# A nanobody against the helical face of a UPF0235 protein

An arginine near the end of a helix is the landmark of this site on OM076_24185, a UPF0235 protein from Solirubrobacterales. Beside it lie a short loop, the edge of a strand and the C-terminal helix. All the structures here are computed, and every outcome comes from comparing predicted interfaces, with nothing measured.

Target sequence: MTDVSVRLQPRARRDEVVGERAGAIVIRVTAPPVDGKANAALCALVARAAGVPPSRVSVVRGQTSRDKVVRVEGVDEELLKKALLSQSSN

Starting nanobody: QVQLAESGGGLVQPGGSLRLSCSASGGTSRINTMGWYRQAPGKQRELVASILLLVGDVTNYADSVKGRFTISRDNVEKRVYLEMNNLKPEDTAVYYCNAFKLLRDYWGQGTQVTVSS

Folding the sequences together gives this model.
Amino acid sequence: MTDVSVRLQPRARRDEVVGERAGAIVIRVTAPPVDGKANAALCALVARAAGVPPSRVSVVRGQTSRDKVVRVEGVDEELLKKALLSQSSN
Amino acid sequence: QVQLAESGGGLVQPGGSLRLSCSASGGTSRINTMGWYRQAPGKQRELVASILLLVGDVTNYADSVKGRFTISRDNVEKRVYLEMNNLKPEDTAVYYCNAFKLLRDYWGQGTQVTVSS
Repeated sequence: MTDVSVRLQPRARRDEVVGERAGAIVIRVTAPPVDGKANAALCALVARAAGVPPSRVSVVRGQTSRDKVVRVEGVDEELLKKALLSQSSN
Repeated sequence: QVQLAESGGGLVQPGGSLRLSCSASGGTSRINTMGWYRQAPGKQRELVASILLLVGDVTNYADSVKGRFTISRDNVEKRVYLEMNNLKPEDTAVYYCNAFKLLRDYWGQGTQVTVSS
């Protein structure tokens, strides 16, 4: 099990992995921050980047905060961070 | 954009084997993940196997195929394979190659795998 700190920015113009700031990966999603939609979009993005089924990804802390902890089963922390940051256009 | 071409599908008996191949061309740098999804009639497309190309070829499998299917890649080219062993009727589906690059999915046209006696 691997936890990654995320700063989530909902209602963005496009989905985007912005980069890492102060130990958190900054991620933008187009989904609004209502009814868990932004959290679901975040989990889907993370699952796609990690190459795992969506059922292996959850928000475990910060459900109603922009600062979140996302848990991923079956991926090492260093590899997960590299996989996410490889999605940045930089 | 990334273009994917699958091959290797077909009709086999239960217990048989097939090997699927997928090649990627066009804009293939920085492909994060390649993998295989499948869709049976009336069901949603589901992940079968994936390989993380940028972080040491880490693989993942759906529970239903673990131990029977193996994903691998060519050392030089953006090409992936799915070795499918001990095939069962429930593995019958259209199999799609997938590439994930910069938060976008790219899909092949699909190849039919049918497992029937």

Numbering runs sequentially along each chain, without an antibody scheme. The arginine is the target's R48, and in the starting model it meets the binder's Y37, N98, F100 and D105. Mutations are always in the binder, and each mutant is built on and compared with the best design so far, the incumbent.

## CDR1 and CDR3 around R48

We begin with T33R in CDR1, where the threonine only grazes the target's R48, A49 and G51. Given this mutation, the model expects greatly diminished binding. The new arginine hydrogen-bonds to the backbone of R48, but the binder's Y37 and N98 both lose their hydrogen bonds to that residue. The bulky side chain may be disturbing R48's existing partners.

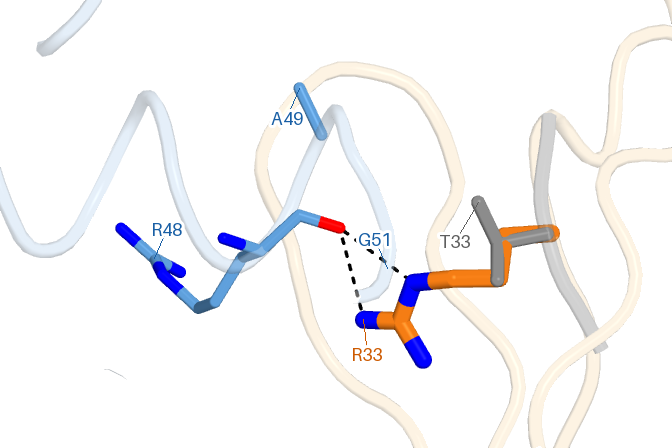
T33R beside the target's R48, A49 and G51, with the old side chain in gray, the new one in orange and target residues in blue. Here and below, any dashes link polar atoms that lie close in one sampled model; some don't hold up in repeat predictions, and the text doesn't count them.

F100P replaces a CDR3 ring that rests against the target's R48, A49 and Q87. Following this mutation, the complex shows severely impaired predicted binding, and the model cannot place the nanobody with confidence. Proline offers much less surface and restricts the backbone, and either could be responsible.

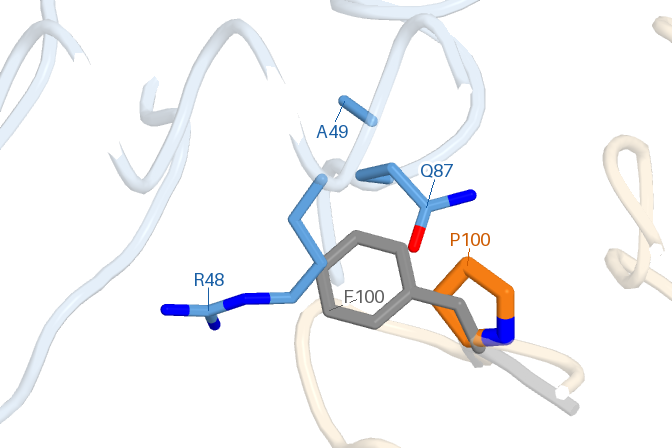
F100P with the target's R48, A49 and Q87.

Next come R30G, F100N and L102K together. The binder's R30 hydrogen-bonds to the target backbone at S86 and S88, F100 sits as before, and L102 leans on the target's Q87 while bonding to it through its own backbone. The combination seems highly unfavorable to predicted binding. G30 has no lasting contact, N100 merely brushes R48 and Q87, and K102 keeps only the backbone bond. The binder's N32 gains a bond to the backbone of A49, but Y37 and N98 release R48, and L103 leaves the target's V17. The losses are too widespread to blame on one mutation.

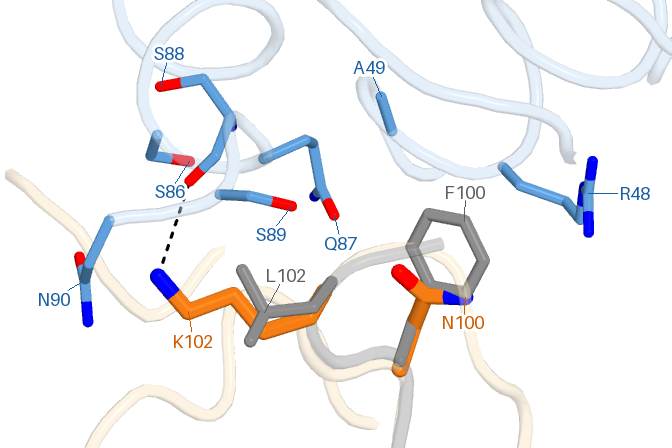
L102K and F100N near the target's R48, A49 and the stretch from S86 to N90.

T33Y returns to the threonine that skims R48, A49 and G51. It appears detrimental to binding in the model, though less so than arginine. The ring lies against R48 and G51, and the binder's L54 reaches the target's L79 and A83. In exchange, Y37 loses its bond to R48, N32 no longer packs against Q87, and the binder's L47 leaves the target's V52. I suspect that accommodating the ring shifts the interface.

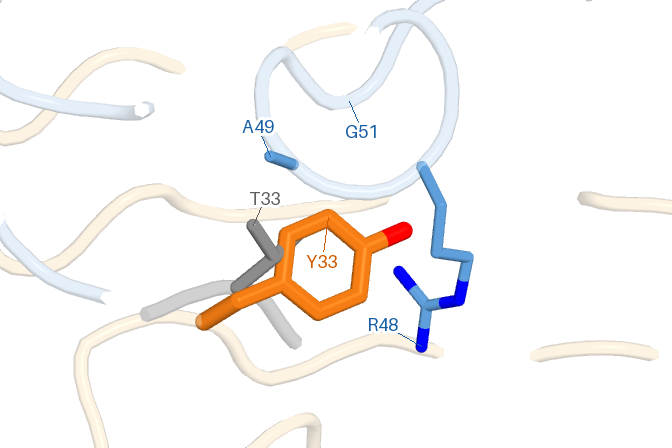
T33Y with the target's R48, A49 and G51.

## CDR2 along the C-terminal helix

V55L enlarges a side chain that touches the target's L79 and K82. Think of it as a neutral mutation for predicted binding. Leucine keeps both contacts and adds A83, so there appears to be room here but little reward for filling it. The incumbent keeps its valine.

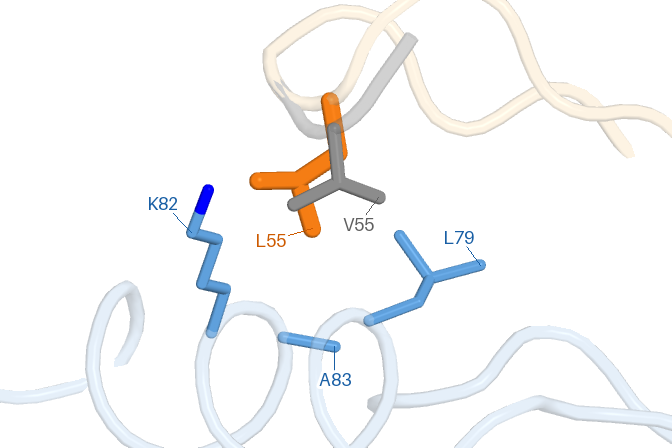
V55L against the target's L79, K82 and A83.

V58M lengthens another residue resting on the target's L79. Given this mutation, the model expects diminished binding. Methionine holds L79 and extends to the target's V75, while the binder's V55 picks up A83. These added contacts do not explain the decline.

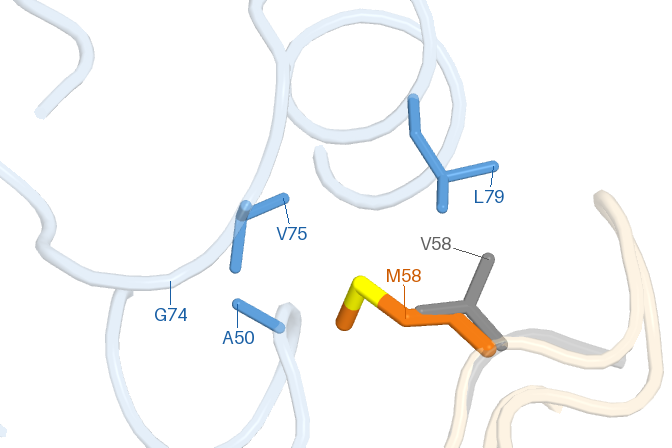
V58M near the target's A50, G74, V75 and L79.

L54A trims a leucine that only just reaches the target's S86. Following this mutation, the complex shows improved predicted binding, and the mutant becomes the incumbent. Alanine brushes S86 just as lightly, so the contacts offer no explanation. Perhaps the loop sits more easily without a large, underused side chain.

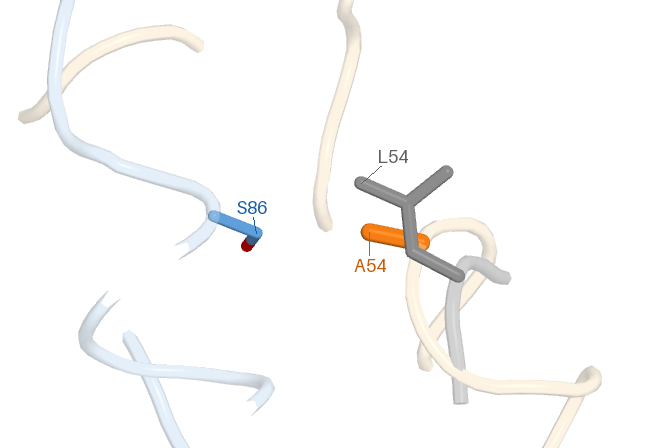
L54A beside the target's S86.

## The G51 loop and the contacts around Q87

S50D, L52F and F100K arrive together. The binder's S50 lies against the target's G51 and hydrogen-bonds to its backbone, L52 touches the target's A50 and L79, and F100 bridges R48, A49 and Q87. In the model, this set seems highly unfavorable to binding, and no reliable docking emerges. An acid facing a backbone, extra bulk at 52 and a lysine next to R48 are all plausible liabilities, but we cannot separate them.

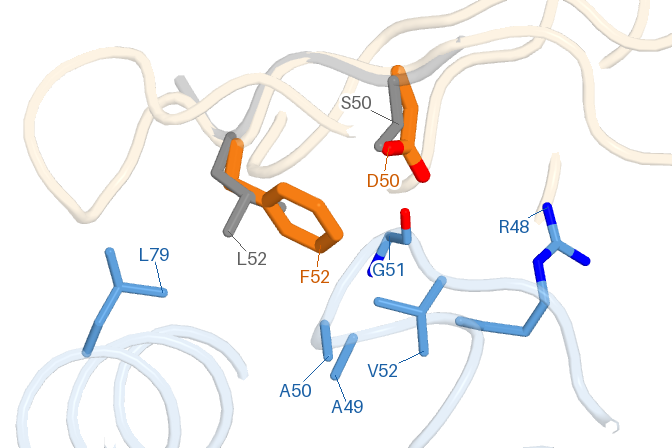
L52F and S50D, laid onto the earlier design's pose, near the target's R48 through V52 and L79.

The next mutant combines T33K, S50P and L102R, replacing the lightly engaged threonine, the serine bonded to G51 and the leucine lying on Q87. The trio appears beneficial to predicted binding, and all three pass into the new incumbent. K33 bonds to the backbone of R48, P50 rests on G51 without a hydrogen bond, and R102 keeps the backbone bond to Q87. In the framework, L47 leaves the target's P53 and Y61 loses its bond to the target's R56, while the binder's K66 is no longer close to R56's like charge.

That relief may help, but this mutant alone cannot apportion credit. Notice that K33 makes the same kind of bond as R33 did, so neither that bond nor positive charge decides the outcome by itself.

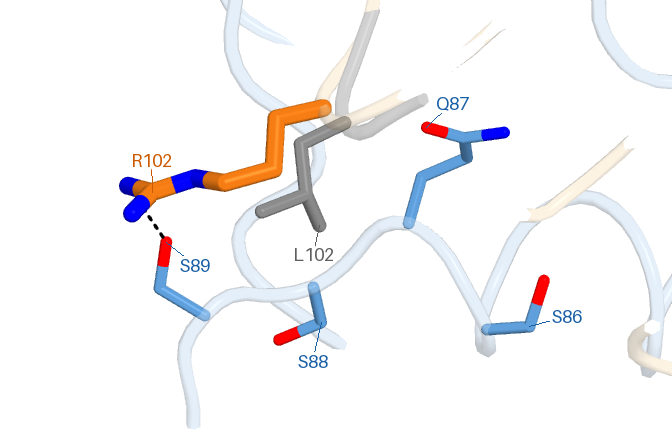
L102R beside the target's S86, Q87, S88 and S89.

Now take N32L, P50W and L103I. The binder's N32 hydrogen-bonds to the target's S86 and Q87, and P50 covers G51. L103 nestles among the target's D15, E16, V17, L45 and Q87, with its backbone bonded to R48 and Q87. Think of this set as a major downgrade to predicted binding. The model finds no dependable arrangement. Tryptophan may be too large against G51, or isoleucine the wrong shape for the leucine's niche, but neither is tested alone.

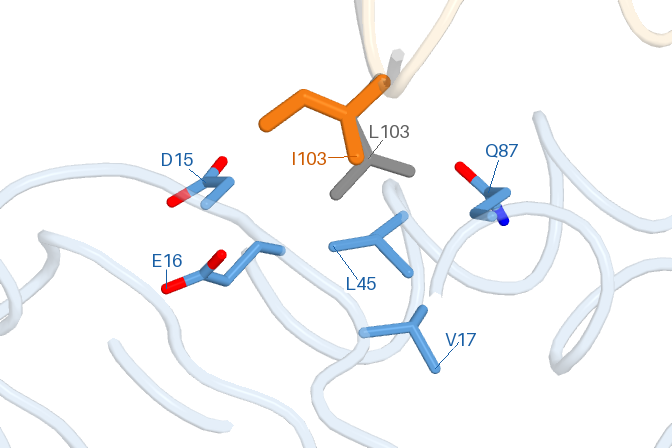
L103I with the target's D15, E16, V17, L45 and Q87.

N32T changes only the asparagine bonded to S86 and Q87. Given this mutation, the model expects essentially unaltered binding, and the incumbent stays. Threonine touches both residues and keeps a hydrogen bond to Q87, which suggests that the bonds to S86 are dispensable.

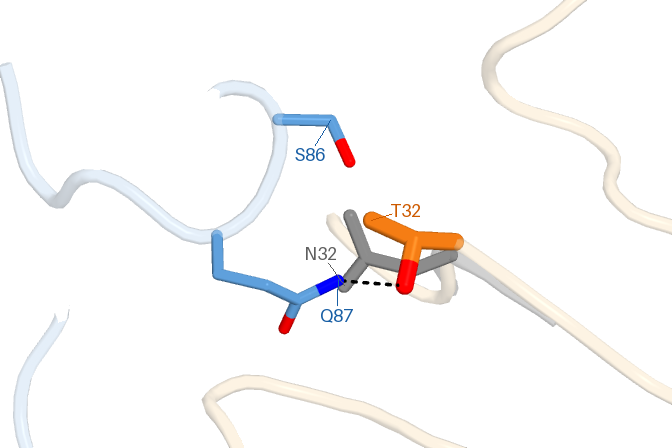
N32T with the target's S86 and Q87.

N32F, K33H and L52V change that same asparagine, the lysine bonded to R48's backbone and the leucine on the target's A50. Following these mutations, the complex shows badly impaired predicted binding. F32 touches S86, H33 trades R48 for A49, A83 and Q87, and V52 in the binder has no persistent contact. The binder's L47 leaves the target's V52, while N60 bonds to R56, N98 bonds to R48 and R102 reaches S89. The new contacts evidently fail to compensate, though the culprit is uncertain.

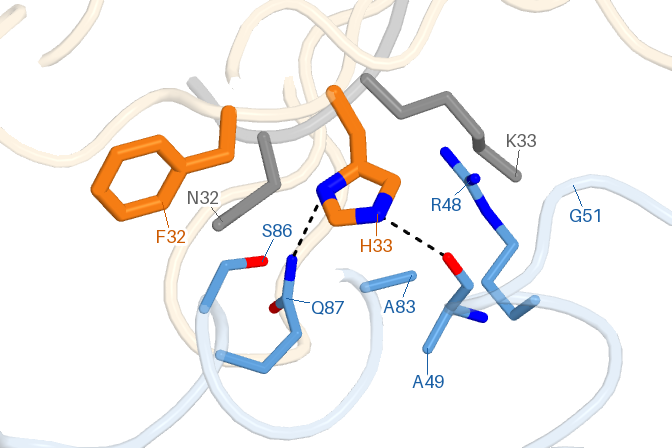
K33H and N32F among the target's R48, A49, G51, A83, S86 and Q87.

P50S puts serine back in place of the proline lying on G51. In the present incumbent, it seems highly unfavorable to predicted binding. Serine recovers its bond to the G51 backbone, the binder's L47 returns to P53, and N60 and Y61 bond to R56. Despite those gains, the comparison shows that proline matters alongside K33 and R102. The contacts do not say why, although a stiffer backbone at the base of CDR2 is one possibility.

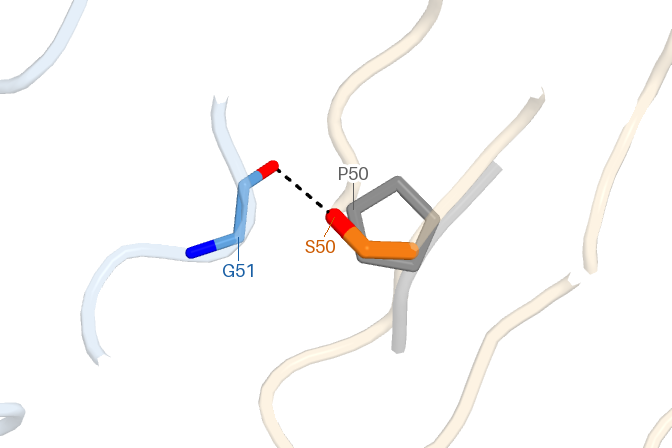
P50S against the target's G51.

V55D, F100W and R102H alter the valine on L79 and K82, the ring on R48, A49 and Q87, and the arginine whose backbone bonds to Q87. Together they appear strongly detrimental to binding in the model. D55 forms a salt bridge with K82 but leaves L79, W100 keeps the ring's partners, and H102 scarcely reaches Q87. The binder's D57, T59 and N60 gain contacts, while L47, V58 and L103 lose the target's V52, L79 and V17, respectively. My reading is that the new polar contacts do not repay the lost packing.

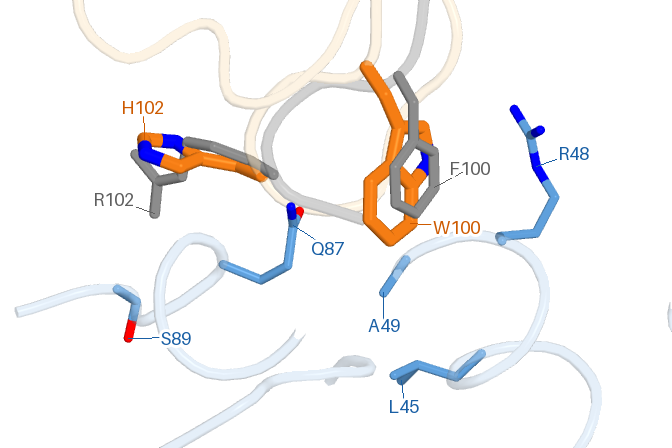
F100W and R102H near the target's L45, R48, A49, Q87 and S89.

## The charged tip of R48

D105E lengthens the CDR3 acid that forms a salt bridge with the target's R48. Think of it as a steep downgrade to predicted binding. Glutamate keeps the bridge and adds packing against R48, so the contacts alone do not explain this. The extra methylene may spoil the geometry of the pair.

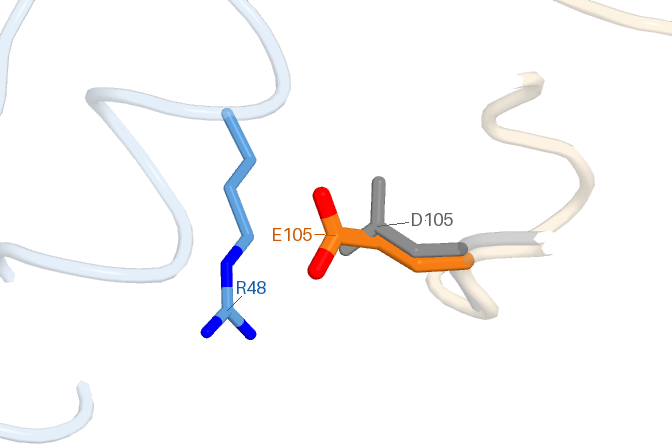
D105E with the target's R48.

D105G removes the bridging side chain altogether. Given this mutation, the model expects sharply diminished binding. Glycine makes no sustained contact with the target, so R48 loses its counter-charge, and the loop may also become more flexible.

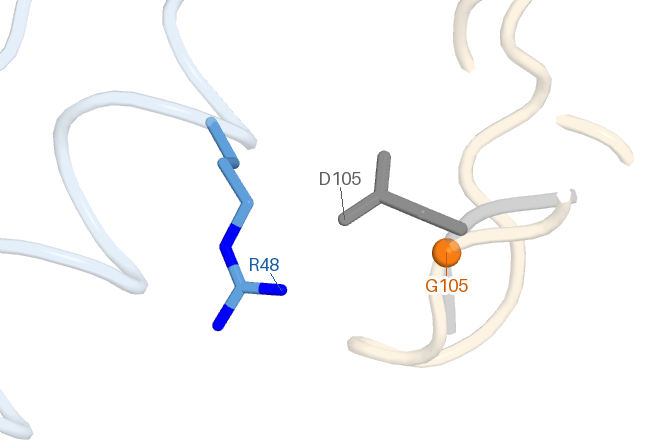
D105G with the target's R48.

D105A leaves a methyl group where the aspartate meets R48. Following this mutation, predicted binding is severely impaired, and the model cannot settle on a placement. Alanine is less flexible than glycine, so the missing carboxylate is the likelier shared cause.

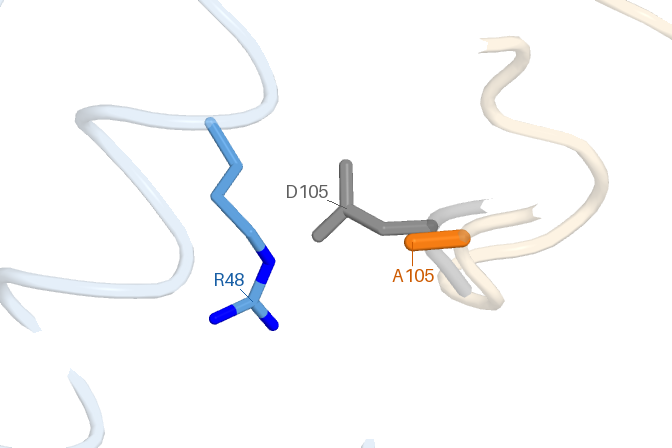
D105A with the target's R48.

D105L swaps the same salt-bridging aspartate for a nonpolar residue of similar shape. It seems highly unfavorable to predicted binding. Leucine lies against R48 but cannot pair with its charge. Taken together, these substitutions suggest that the position needs both a negative charge and aspartate's short reach.

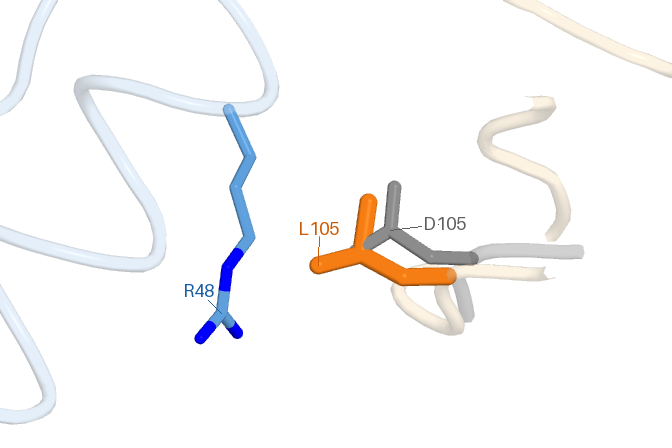
D105L with the target's R48.

## CDR1 against S86

N32P replaces the asparagine that hydrogen-bonds to the target's S86 and Q87 and packs against Q87. It appears beneficial to predicted binding, and the mutant becomes the incumbent. Proline simply rests on S86, but the neighboring K33 now packs against R48 and A49, and F100 gains a backbone bond to Q87. The binder's L47 loses the target's V52. Proline may hold CDR1 in a shape that seats these residues better.

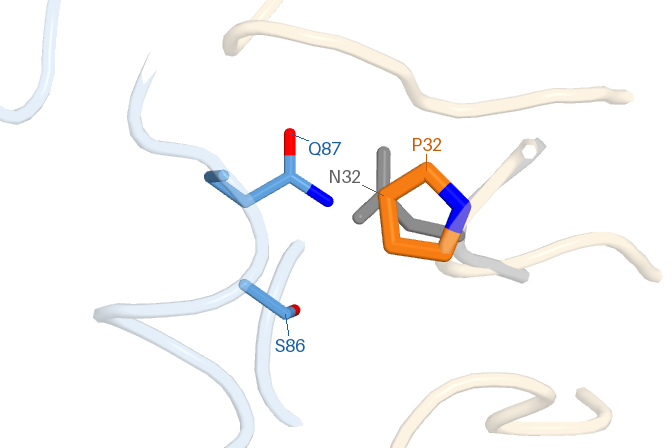
N32P with the target's S86 and Q87.

## What this surface asks of a binder

The best design overall carries N32P, T33K, S50P, L54A and L102R. Its modelled interface is confident, and it is predicted to bind far better than the starting nanobody.

Final nanobody: QVQLAESGGGLVQPGGSLRLSCSASGGTSRIPKMGWYRQAPGKQRELVAPILLAVGDVTNYADSVKGRFTISRDNVEKRVYLEMNNLKPEDTAVYYCNAFKRLRDYWGQGTQVTVSS

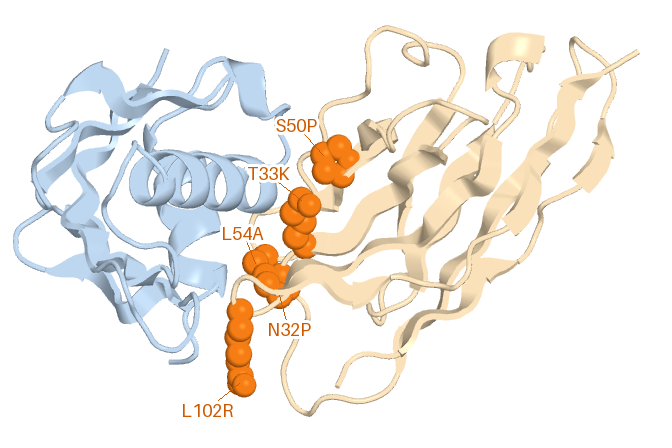
The final complex, with the target in pale blue, the binder in pale orange and side chains that differ from the start as orange spheres.

The predictions favor a binder that surrounds the target's R48. Aspartate at binder position 105 meets its charge, lysine at 33 bonds to its backbone, and phenylalanine at 100 spans R48, A49 and Q87. The backbones of F100, R102 and L103 hold Q87, while L103 fills the niche by the target's V17 and L45. The case for lysine at 33, arginine at 102 and leucine at 103 is less direct, since they are varied only in combinations.

Elsewhere, the model prefers compact, nonpolar side chains: proline at 32 against S86, proline at 50 against G51, alanine at 54, and valine at 58 on L79. L52 rests on the target's A50, and either valine or leucine serves at 55.

The predictions argue against lengthening or neutralizing D105, replacing F100 with proline, putting methionine at 58, and introducing arginine or tyrosine at 33, at least in the starting background. They also discourage choosing a mutation just because it adds a contact, since both prolines are favored over residues that hydrogen-bond to this target.